# Nanobody changes against a DCC thiol-disulphide oxidoreductase

The target is the thiol-disulphide oxidoreductase DCC from Alphaproteobacteria: MIQIYYDGKCGLCSKEIQHYKHIAPAGIFAWHDVATDPSPLMPLGVAQADALRRLHAKDSQDKMHIGVDAFIVIWRHLPRWHLLATFISIPGIRHVTNFAYARFADYRFKRLPHCQLS

The starting nanobody is: QVQLVESGGGLVQAGGTLKLSCAASGSTYGINYMAWYRQAPGKQRELVASIFSDGKTYYADSVKGRFTISKDNAENTLYLRMNSLKPEDTAVYYCKANDKNGYSIDTYWGQGTQVTVSS

Predicted complex (target, then binder):
């Protein structure tokens, strides 16, 4: 089962995750709101601030993916969204997209009050 | 990668003390988290203690007050000092390390070292 660690208190992030939950096949994903309950992060060795800053996804082979790579893990299991995952996975595109996401994620992290709790 | 080699396990009587070591070698630059896990026969592997690169530590309730985790950053060696050992501490103890980069976290495990606590 693929484990998703997301910021449930971020309005934009929550809406996007709820959409994925709605369209995802049953039994593939476990969804963890780590803004509300960070306890699953302790055994993983992931600080809450890092998980609030960027999306984390642990795939079925126990590898943790961060940022755009975490979204790719989700998209590959969604109807029609796997085409987006394939396109973004092209190395040049993947690196540019991950850089852009990192700048957005850092900006969002600084502006949200709940991200400053730790 | 990273290679983890545990040592220091063995047979000890209840109430005894052991010190486990985990030597990390290879490309260790991105290691930000190390931990000790244990697995008793017929049970799932469980977290015993962990330490982040900033020195923050965690202990499972079953070992709190008896076990001490520490790390020698110069030698990249993780330690677990186990005092007041009980028969229920009998397990294979595994070293875990996280190697973090900007895209993913790679997890490495050691081979394990047997700890046996006799009555």
């Amino acid at each position: 089962m693929i484990q998703i660690y997301y910021d449930g208190k971020c309005g934009l992030c929550s809406k996007e995750i709820q959409h994925y939950k709605h369209i995802a096949p049953a039994g593939i994903f476990a969804w963890h709101d780590v803004a509300t309950d960070p306890s699953p992060l302790m055994p993983l060795g992931v600080a809450q601030a890092d998980a609030l800053r960027r999306l984390h996804a642990k795939d079925s082979q126990d590898k943790m993916h961060i940022g755009v790579d975490a979204f790719i893990v989700i998209w590959r299991h969604l109807p029609r969204w796997h085409l987006l995952a394939t396109f973004i996975s092209i190395p040049g595109i993947r690196h540019v997209t991950n850089f852009a996401y990192a700048r957005f994620a850092d900006y969002r992290f600084k502006r949200l009050p709940h991200c400053q709790l730790s | 990668q990273v290679q983890l080699v545990e040592s220091g396990g063995g047979l000890v009587q209840a109430g005894g003390t052991l010190k486990l070591s985990c030597a990390a070698s290879g490309s260790t630059y991105g290691i930000n988290y190390m931990a000790w896990y244990r697995q008793a026969p017929g049970k799932q592997r469980e977290l015993v203690a962990s330490i982040f690169s900033d020195g923050k530590t965690y202990y499972a309730d079953s070992v709190k007050g008896r076990f001490t985790i520490s790390k020698d950053n110069a030698e990249n060696t993780l330690y677990l000092r186990m005092n007041s050992l009980k028969p229920e501490d009998t397990a294979v103890y595994y070293c875990k390390a996280n190697d973090k980069n900007g895209y993913s976290i790679d997890t490495y495990w050691g081979q394990g070292t047997q700890v046996t606590v006799s009555s």

Numbering is sequential along each chain, with no antibody scheme. Nothing here has been measured: the structures and all effects on binding are computed.

The site has two parts. Along the target's Met42 to Val46, the binder's Tyr33, Tyr37, Lys96 and Asn98 hydrogen-bond to backbone, while Tyr33, Phe52 and Tyr58 supply aromatic packing. At the target's Lys63 to Ile66 strand, CDR3 pairs backbone to backbone through Tyr103 and Ile105, and its Asp106 forms a salt bridge with Lys63.

Each mutant is built on and compared with the best design so far, called the template. Changed residues are always the binder's.

## Phe52 to Tyr, Ser104 to Glu

Phe52 in CDR2 rests on the target's Gly45 and Val46, and Ser104 in CDR3 grazes its strand. Predicted binding is sharply reduced. The mutant has no reliable placement, so contacts cannot show whether the added hydroxyl or the new charge is responsible.

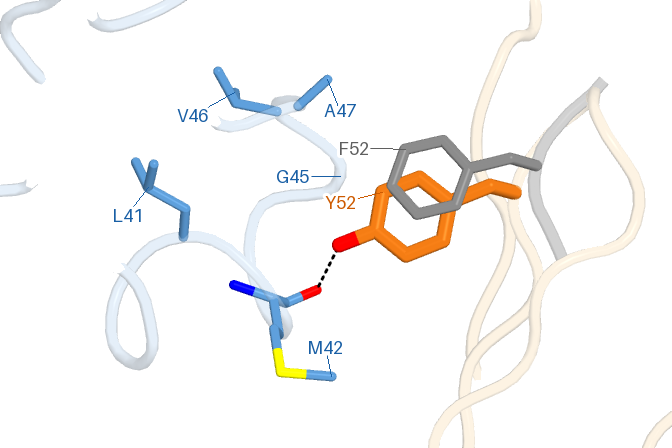
Phe52 to Tyr near the target's Met42 and Gly45 to Ala47, with the old side chain gray, the new one orange and target residues blue. Only one of the repeated predictions is pictured each time, with dashes for its possible hydrogen bonds; the text counts only contacts that most of the models share.

## Gly30 to Ser, Gly102 to Asp

Gly30 in CDR1 makes no lasting contact, and Gly102 in CDR3 brushes the target's Ile66. This mutant is predicted to bind better and becomes the template. Ser30 stays free, but the Asp102 backbone hydrogen-bonds to the target's Asn98. Neighbouring Tyr103 gains packing on the target's Val68 and Arg94 and a hydrogen bond to His95. Replacing a flexible glycine may steady CDR3, though neither change is tested alone.

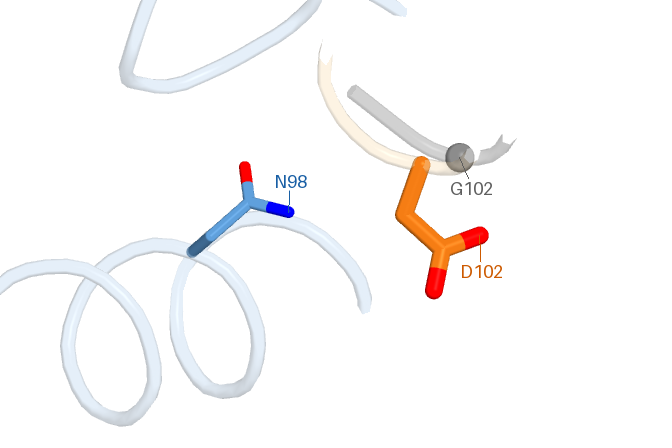
Gly102 to Asp beside the target's Asn98.

## Phe52 to Tyr, Asp99 to Glu

Phe52 now covers the target's Gly45 to Ala47, while Asp99 in CDR3 has no stable partner. Predicted binding is improved, and both changes are kept. Tyr52 covers the same residues and Glu99 remains free. The binder's Asn98 gains a hydrogen bond to the target's Gly45 backbone, while Tyr37 loses its bond to Pro43. Since Tyr52 is acceptable here, Glu104 is the likelier cause of the first mutant's loss.

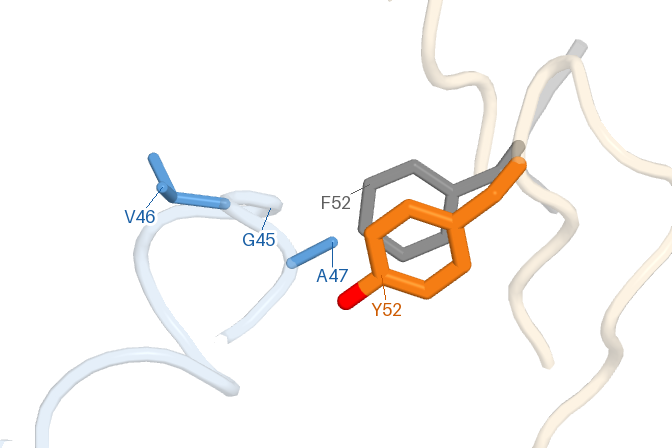
Phe52 to Tyr against the target's Gly45, Val46 and Ala47.

## Asn32 to Ser, Ile105 to Val

Asn32 in CDR1 skims the target's Asp50. Ile105 pairs with the target's Met64 backbone and lies against Met64 and Ile66. The mutant outperforms the template in silico and replaces it. Val105, also β-branched and suited to a strand, keeps these interactions, and Ser32 has no regular contact. The contacts do not explain the gain.

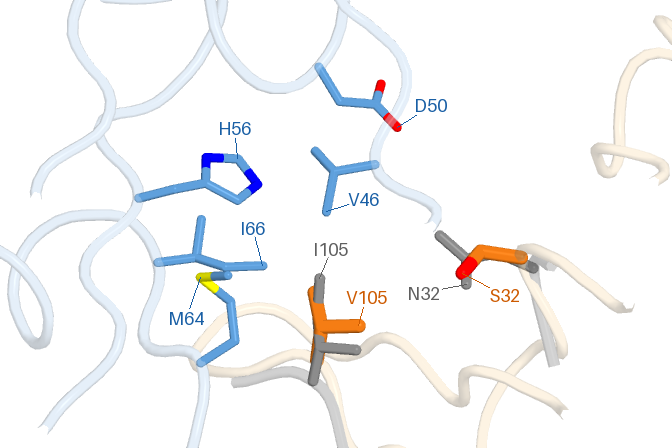
Ile105 to Val and Asn32 to Ser, with the target's Asp50, Met64 and Ile66.

## Tyr52 to Met, Asn98 to Thr

Tyr52 sits on the target's Gly45 and Ala47, and the binder's Asn98 hydrogen-bonds to the backbone of Leu44 and Gly45. A much weaker binder is expected, and no dependable complex emerges. Methionine lacks a flat ring and threonine may be too short to replace the amide, so either could be responsible.

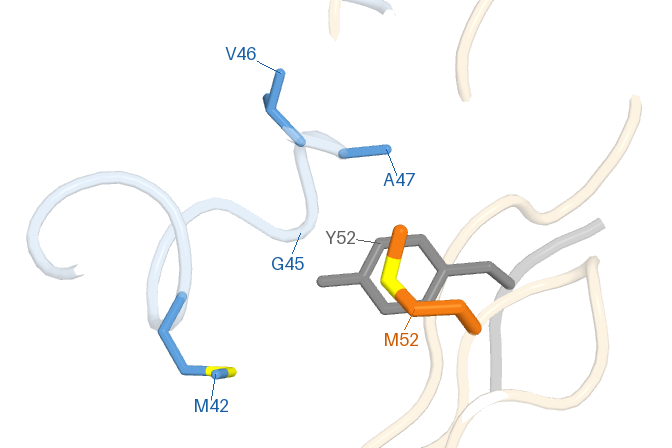
Tyr52 to Met near the target's Gly45 to Ala47.

## Lys100 to Met, Val105 to Ile

Lys100 in CDR3 forms a salt bridge with the target's Asp50 and leans on Ile66, while Val105 holds the strand at Met64. Predicted binding is essentially unchanged, so the template stays. Met100 keeps only the Ile66 packing, and Ile105 behaves like valine. The salt bridge appears dispensable.

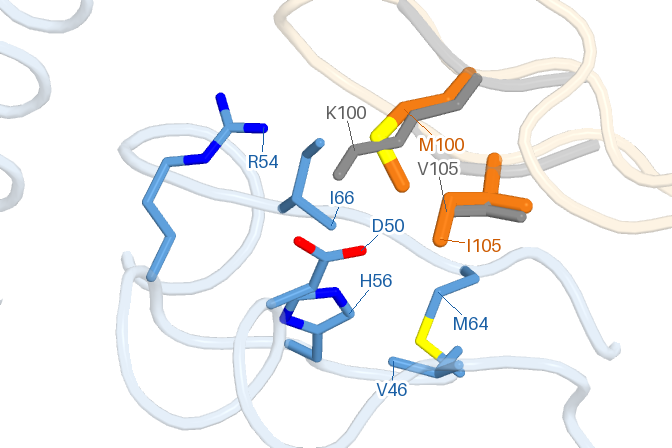
Lys100 to Met and Val105 to Ile, with the target's Asp50, Met64 and Ile66.

## Tyr33 to Arg, Tyr103 to Phe

Tyr33 in CDR1 lies on the target's Gly45. Tyr103 pairs with the target's Ile66 backbone, nestles among Val68, Asp69, Arg94, His95 and Asn98, and hydrogen-bonds to His95. The mutant is predicted to bind far worse, with no convincing placement. Losing the ring at 33, the hydroxyl at 103 or both could account for this.

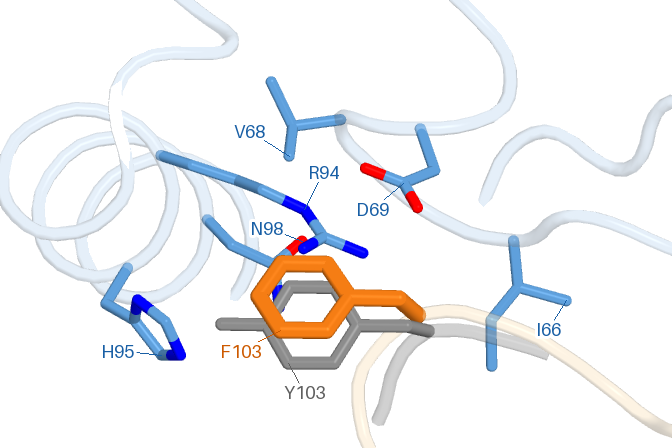
Tyr103 to Phe among the target's Val68, Asp69, Arg94, His95 and Asn98.

## Tyr103 to Ser, Ser104 to Tyr

Tyr103 sits against the target's helices, whereas Ser104 only skirts its strand. The pair underperforms heavily in silico. Ser103 keeps the backbone pairing and hydrogen-bonds to the target's Asp69, but the ring's packing disappears, as does the Asp102 bond to the target's Asn98. Tyr104 makes only glancing contact, so a ring one position along apparently cannot compensate.

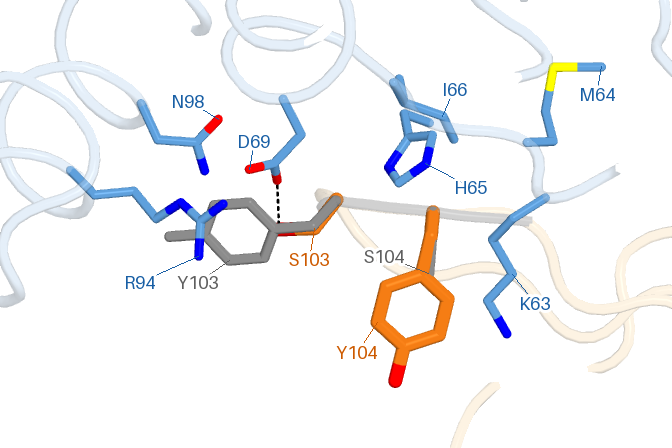
Tyr103 to Ser and Ser104 to Tyr near the target's Lys63 to Ile66 and Asp69.

## Tyr52 to Phe, Asp102 to Glu

Tyr52 covers the target's Gly45 and Ala47, and Asp102 bonds through its backbone to the target's Asn98. Predicted binding holds about level, and the template is retained. Phe52 spans Gly45 to Ala47, while Glu102 loses the bond and only brushes the target. Neither that bond nor the hydroxyl at 52 seems essential.

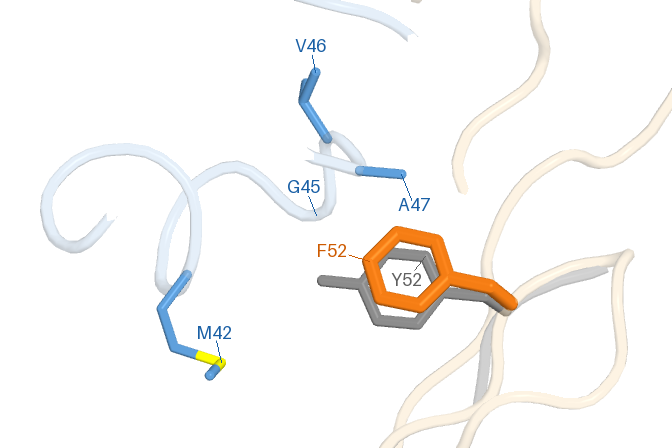
Tyr52 to Phe over the target's Gly45, Val46 and Ala47.

## Asp102 to Glu, Val105 to Ile

Asp102 meets the target's Asn98, and Val105 its Met64 and Ile66. The mutant is expected to bind about as well as the template and is not adopted. Glu102 again lacks the hydrogen bond, and Ile105 preserves the strand contacts. Both positions seem to accept an extra carbon.

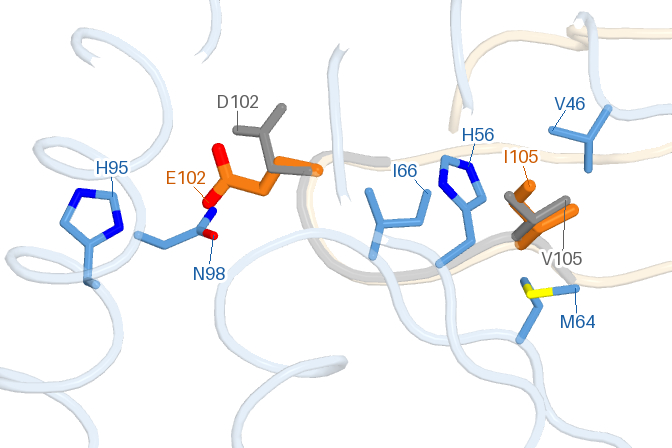
Asp102 to Glu and Val105 to Ile, with the target's Met64, Ile66, His95 and Asn98.

## Tyr33 to Val, Tyr52 to Phe

Both tyrosines rest on the target's Gly45, with Tyr52 also reaching Ala47. Predicted binding falls steeply, and the complex is uncertain. Phe52 is tolerated in an earlier mutant, which points to Val33. Glycine leaves backbone exposed, and a short, branched side chain probably cannot cover it as a ring does.

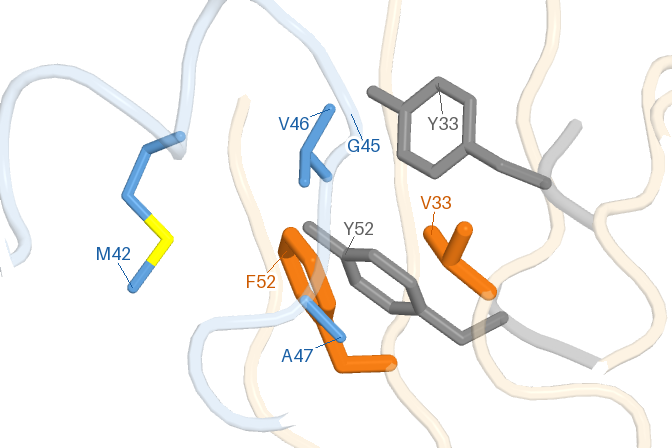
Tyr33 to Val and Tyr52 to Phe around the target's Gly45 to Ala47.

## Tyr33 to His, Tyr52 to Thr

These changes again replace the rings over the target's Gly45. The mutant is expected to be a far weaker binder and finds no reliable position. Both new side chains are smaller and polar, so they plausibly cover this loop poorly, although their effects cannot be separated.

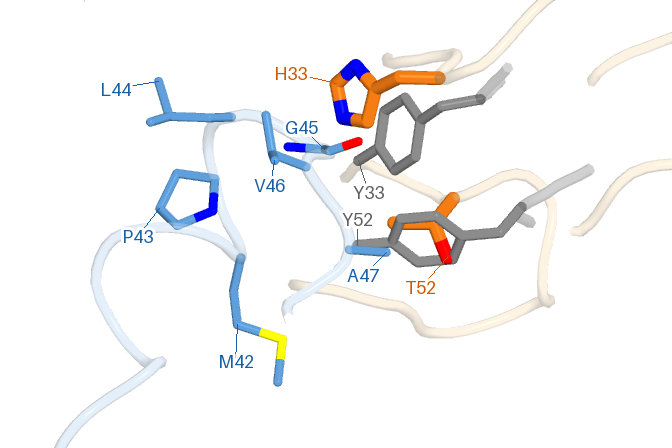
Tyr33 to His and Tyr52 to Thr along the target's Met42 to Ala47.

## Tyr33 to Gln, Tyr103 to Ile

Tyr33 contacts the target's Gly45, and Tyr103 its strand and the helices around His95. In silico, the mutant underperforms by a wide margin. No trustworthy complex is available to inspect, but removing a ring from each part of the site may weaken both at once.

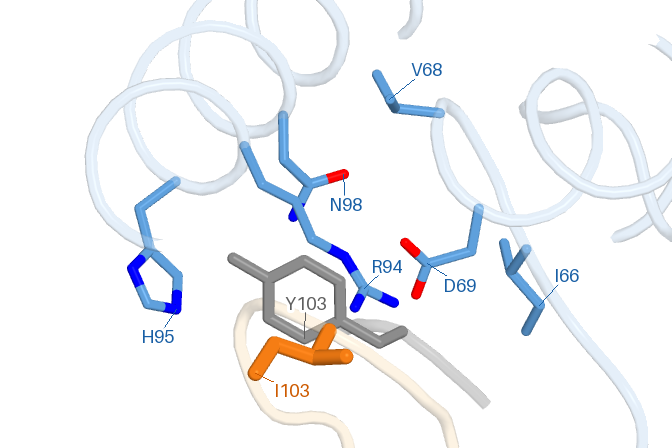
Tyr103 to Ile near the target's Ile66, Val68, Arg94 and His95.

## Ser104 to Gly, Val105 to Tyr

Ser104 lightly touches the target's strand, and Val105 sits on its Met64 and Ile66. Predicted binding is greatly reduced. Tyr105 keeps the strand contacts, reaches the target's Val46 and His56, and hydrogen-bonds to His56. However, the binder's Asn98 loses its bond to Gly45, and Lys100 leaves Ile66. The bulky ring may displace CDR3, or Gly104 may loosen it.

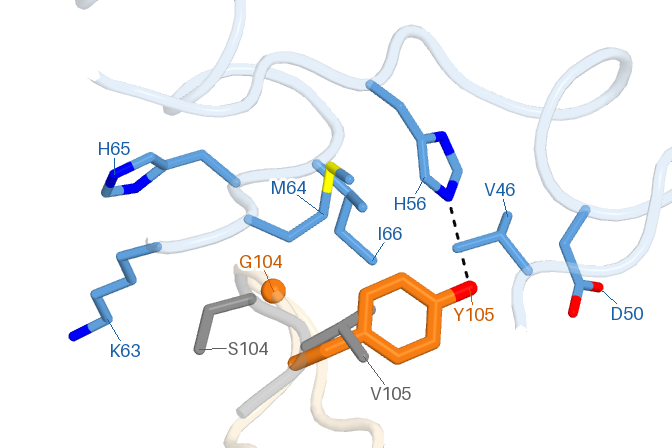
Ser104 to Gly and Val105 to Tyr, with the target's Val46, His56, Met64 and Ile66.

## Lys56 to Arg, Val105 to Thr

Lys56 in CDR2 grazes the target's Ser118, while Val105 contacts Met64 and Ile66. Much worse binding is predicted, without a settled placement. Threonine has valine's shape but would put a hydroxyl against hydrophobic side chains. That makes it the likelier cause, though Arg56 is not excluded.

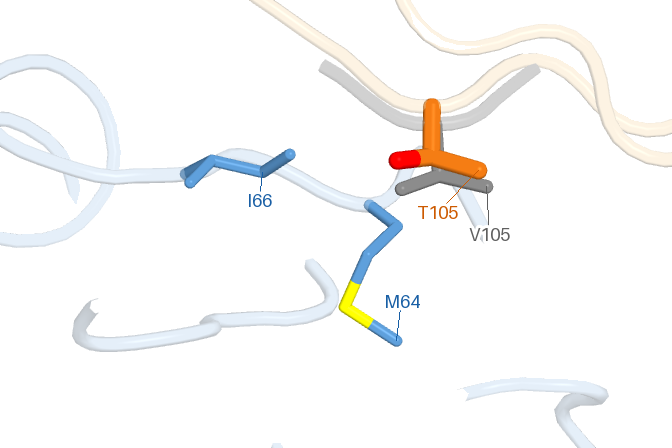
Val105 to Thr, laid onto the template's pose beside the target's Met64 and Ile66.

## Tyr52 to Trp, Tyr103 to Phe

Tyr52 lies on the target's Gly45 and Ala47, and Tyr103 hydrogen-bonds to His95. The mutant is predicted to bind much worse. Trp52 covers Gly45 to Ala47, and Phe103 retains the packing and backbone pairing but loses the His95 bond. The hydroxyl may therefore matter, although tryptophan's bulk could also contribute.

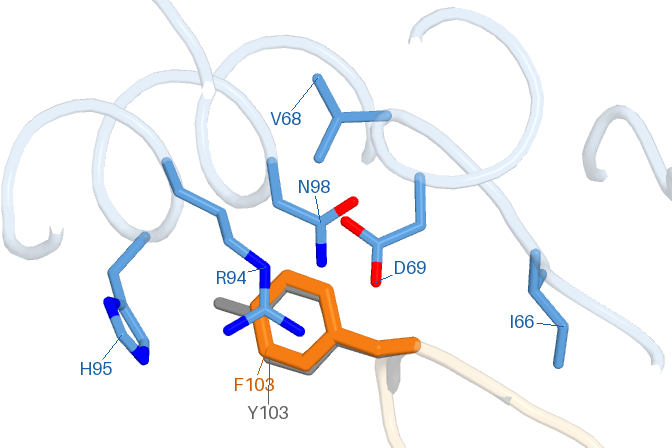
Tyr103 to Phe beside the target's Val68, Arg94 and His95.

## Tyr103 to Asp, Val105 to Tyr

Both old residues pair with the target's strand, at Ile66 and Met64 respectively. Predicted binding drops substantially, leaving no credible complex. Asp103 would remove the ring and bring a like charge near the target's Asp69, while Tyr105 may crowd the interface.

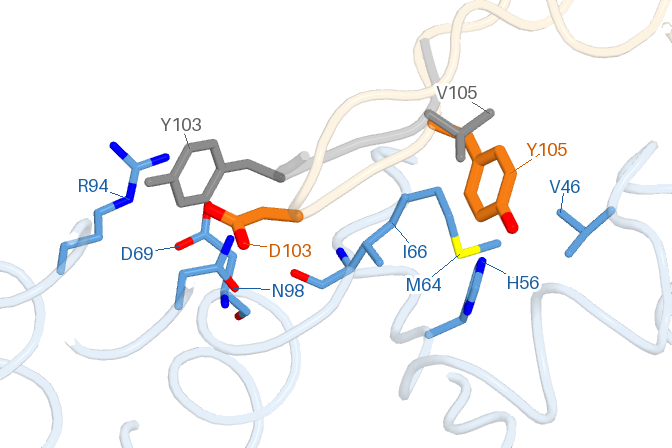
Tyr103 to Asp and Val105 to Tyr, laid onto the template's pose near the target's Met64, Ile66 and Asp69.

## Tyr58 to Leu, Val105 to Ala

Tyr58 in CDR2 lies against the target's Met42, and Val105 against Met64 and Ile66. A considerably weaker binder is expected, and its placement is unresolved. Both changes shrink a packing side chain, so either may leave a gap.

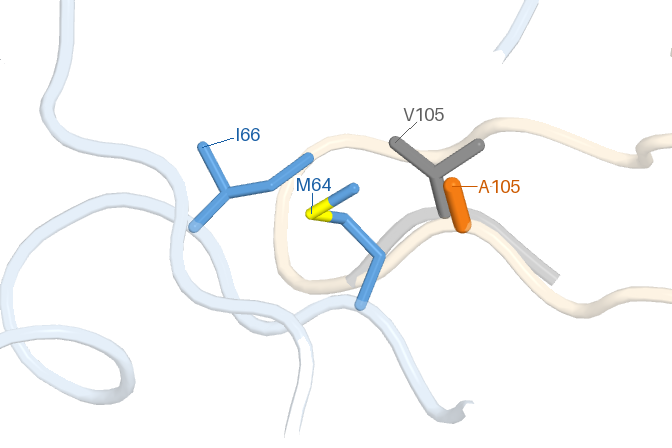
Val105 to Ala beside the target's Met64 and Ile66.

## The best design and what the target wants

The best design carries Ser30, Ser32, Tyr52, Glu99, Asp102 and Val105. It is predicted to bind far better than the start, with a confidently modelled interface.

Its sequence is: QVQLVESGGGLVQAGGTLKLSCAASGSTYSISYMAWYRQAPGKQRELVASIYSDGKTYYADSVKGRFTISKDNAENTLYLRMNSLKPEDTAVYYCKANEKNDYSVDTYWGQGTQVTVSS

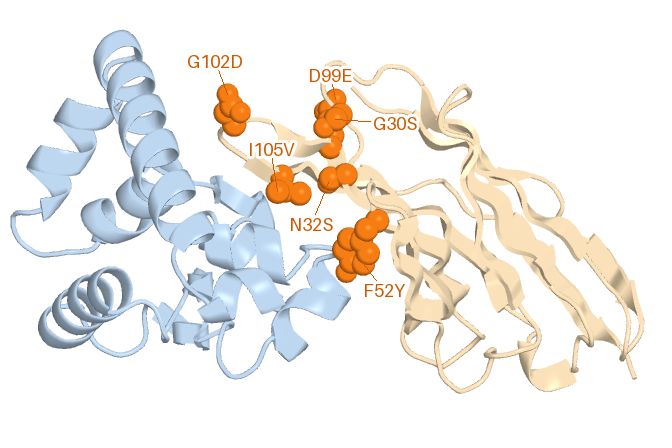
The final complex, with the target pale blue, the binder pale orange and side chains that differ from the start as orange spheres.

The predictions favor a CDR3 paired with the target's strand through positions 103 and 105. They prefer tyrosine at 103, with its ring against the helices and its hydroxyl available to the target's His95. At 105 they prefer valine or isoleucine against the target's Met64 and Ile66. Either aspartate or glutamate serves at 102, and Lys100 can give way to methionine.

Around the target's Met42 to Ala47, the favored arrangement is Tyr33, tyrosine or phenylalanine at 52, and Tyr58, with Asn98 bonding to exposed backbone. The binder's Leu47 also packs on Met42, Lys96 bonds to the Pro43 backbone, and Asp106 pairs with Lys63, but these three positions are never varied.

The predictions argue against replacing Tyr33, Tyr103 or Ser104, against methionine, threonine or tryptophan at 52, and against a tiny, polar or bulky residue at 105. Every mutant carries two changes, so these preferences are inferred from combinations.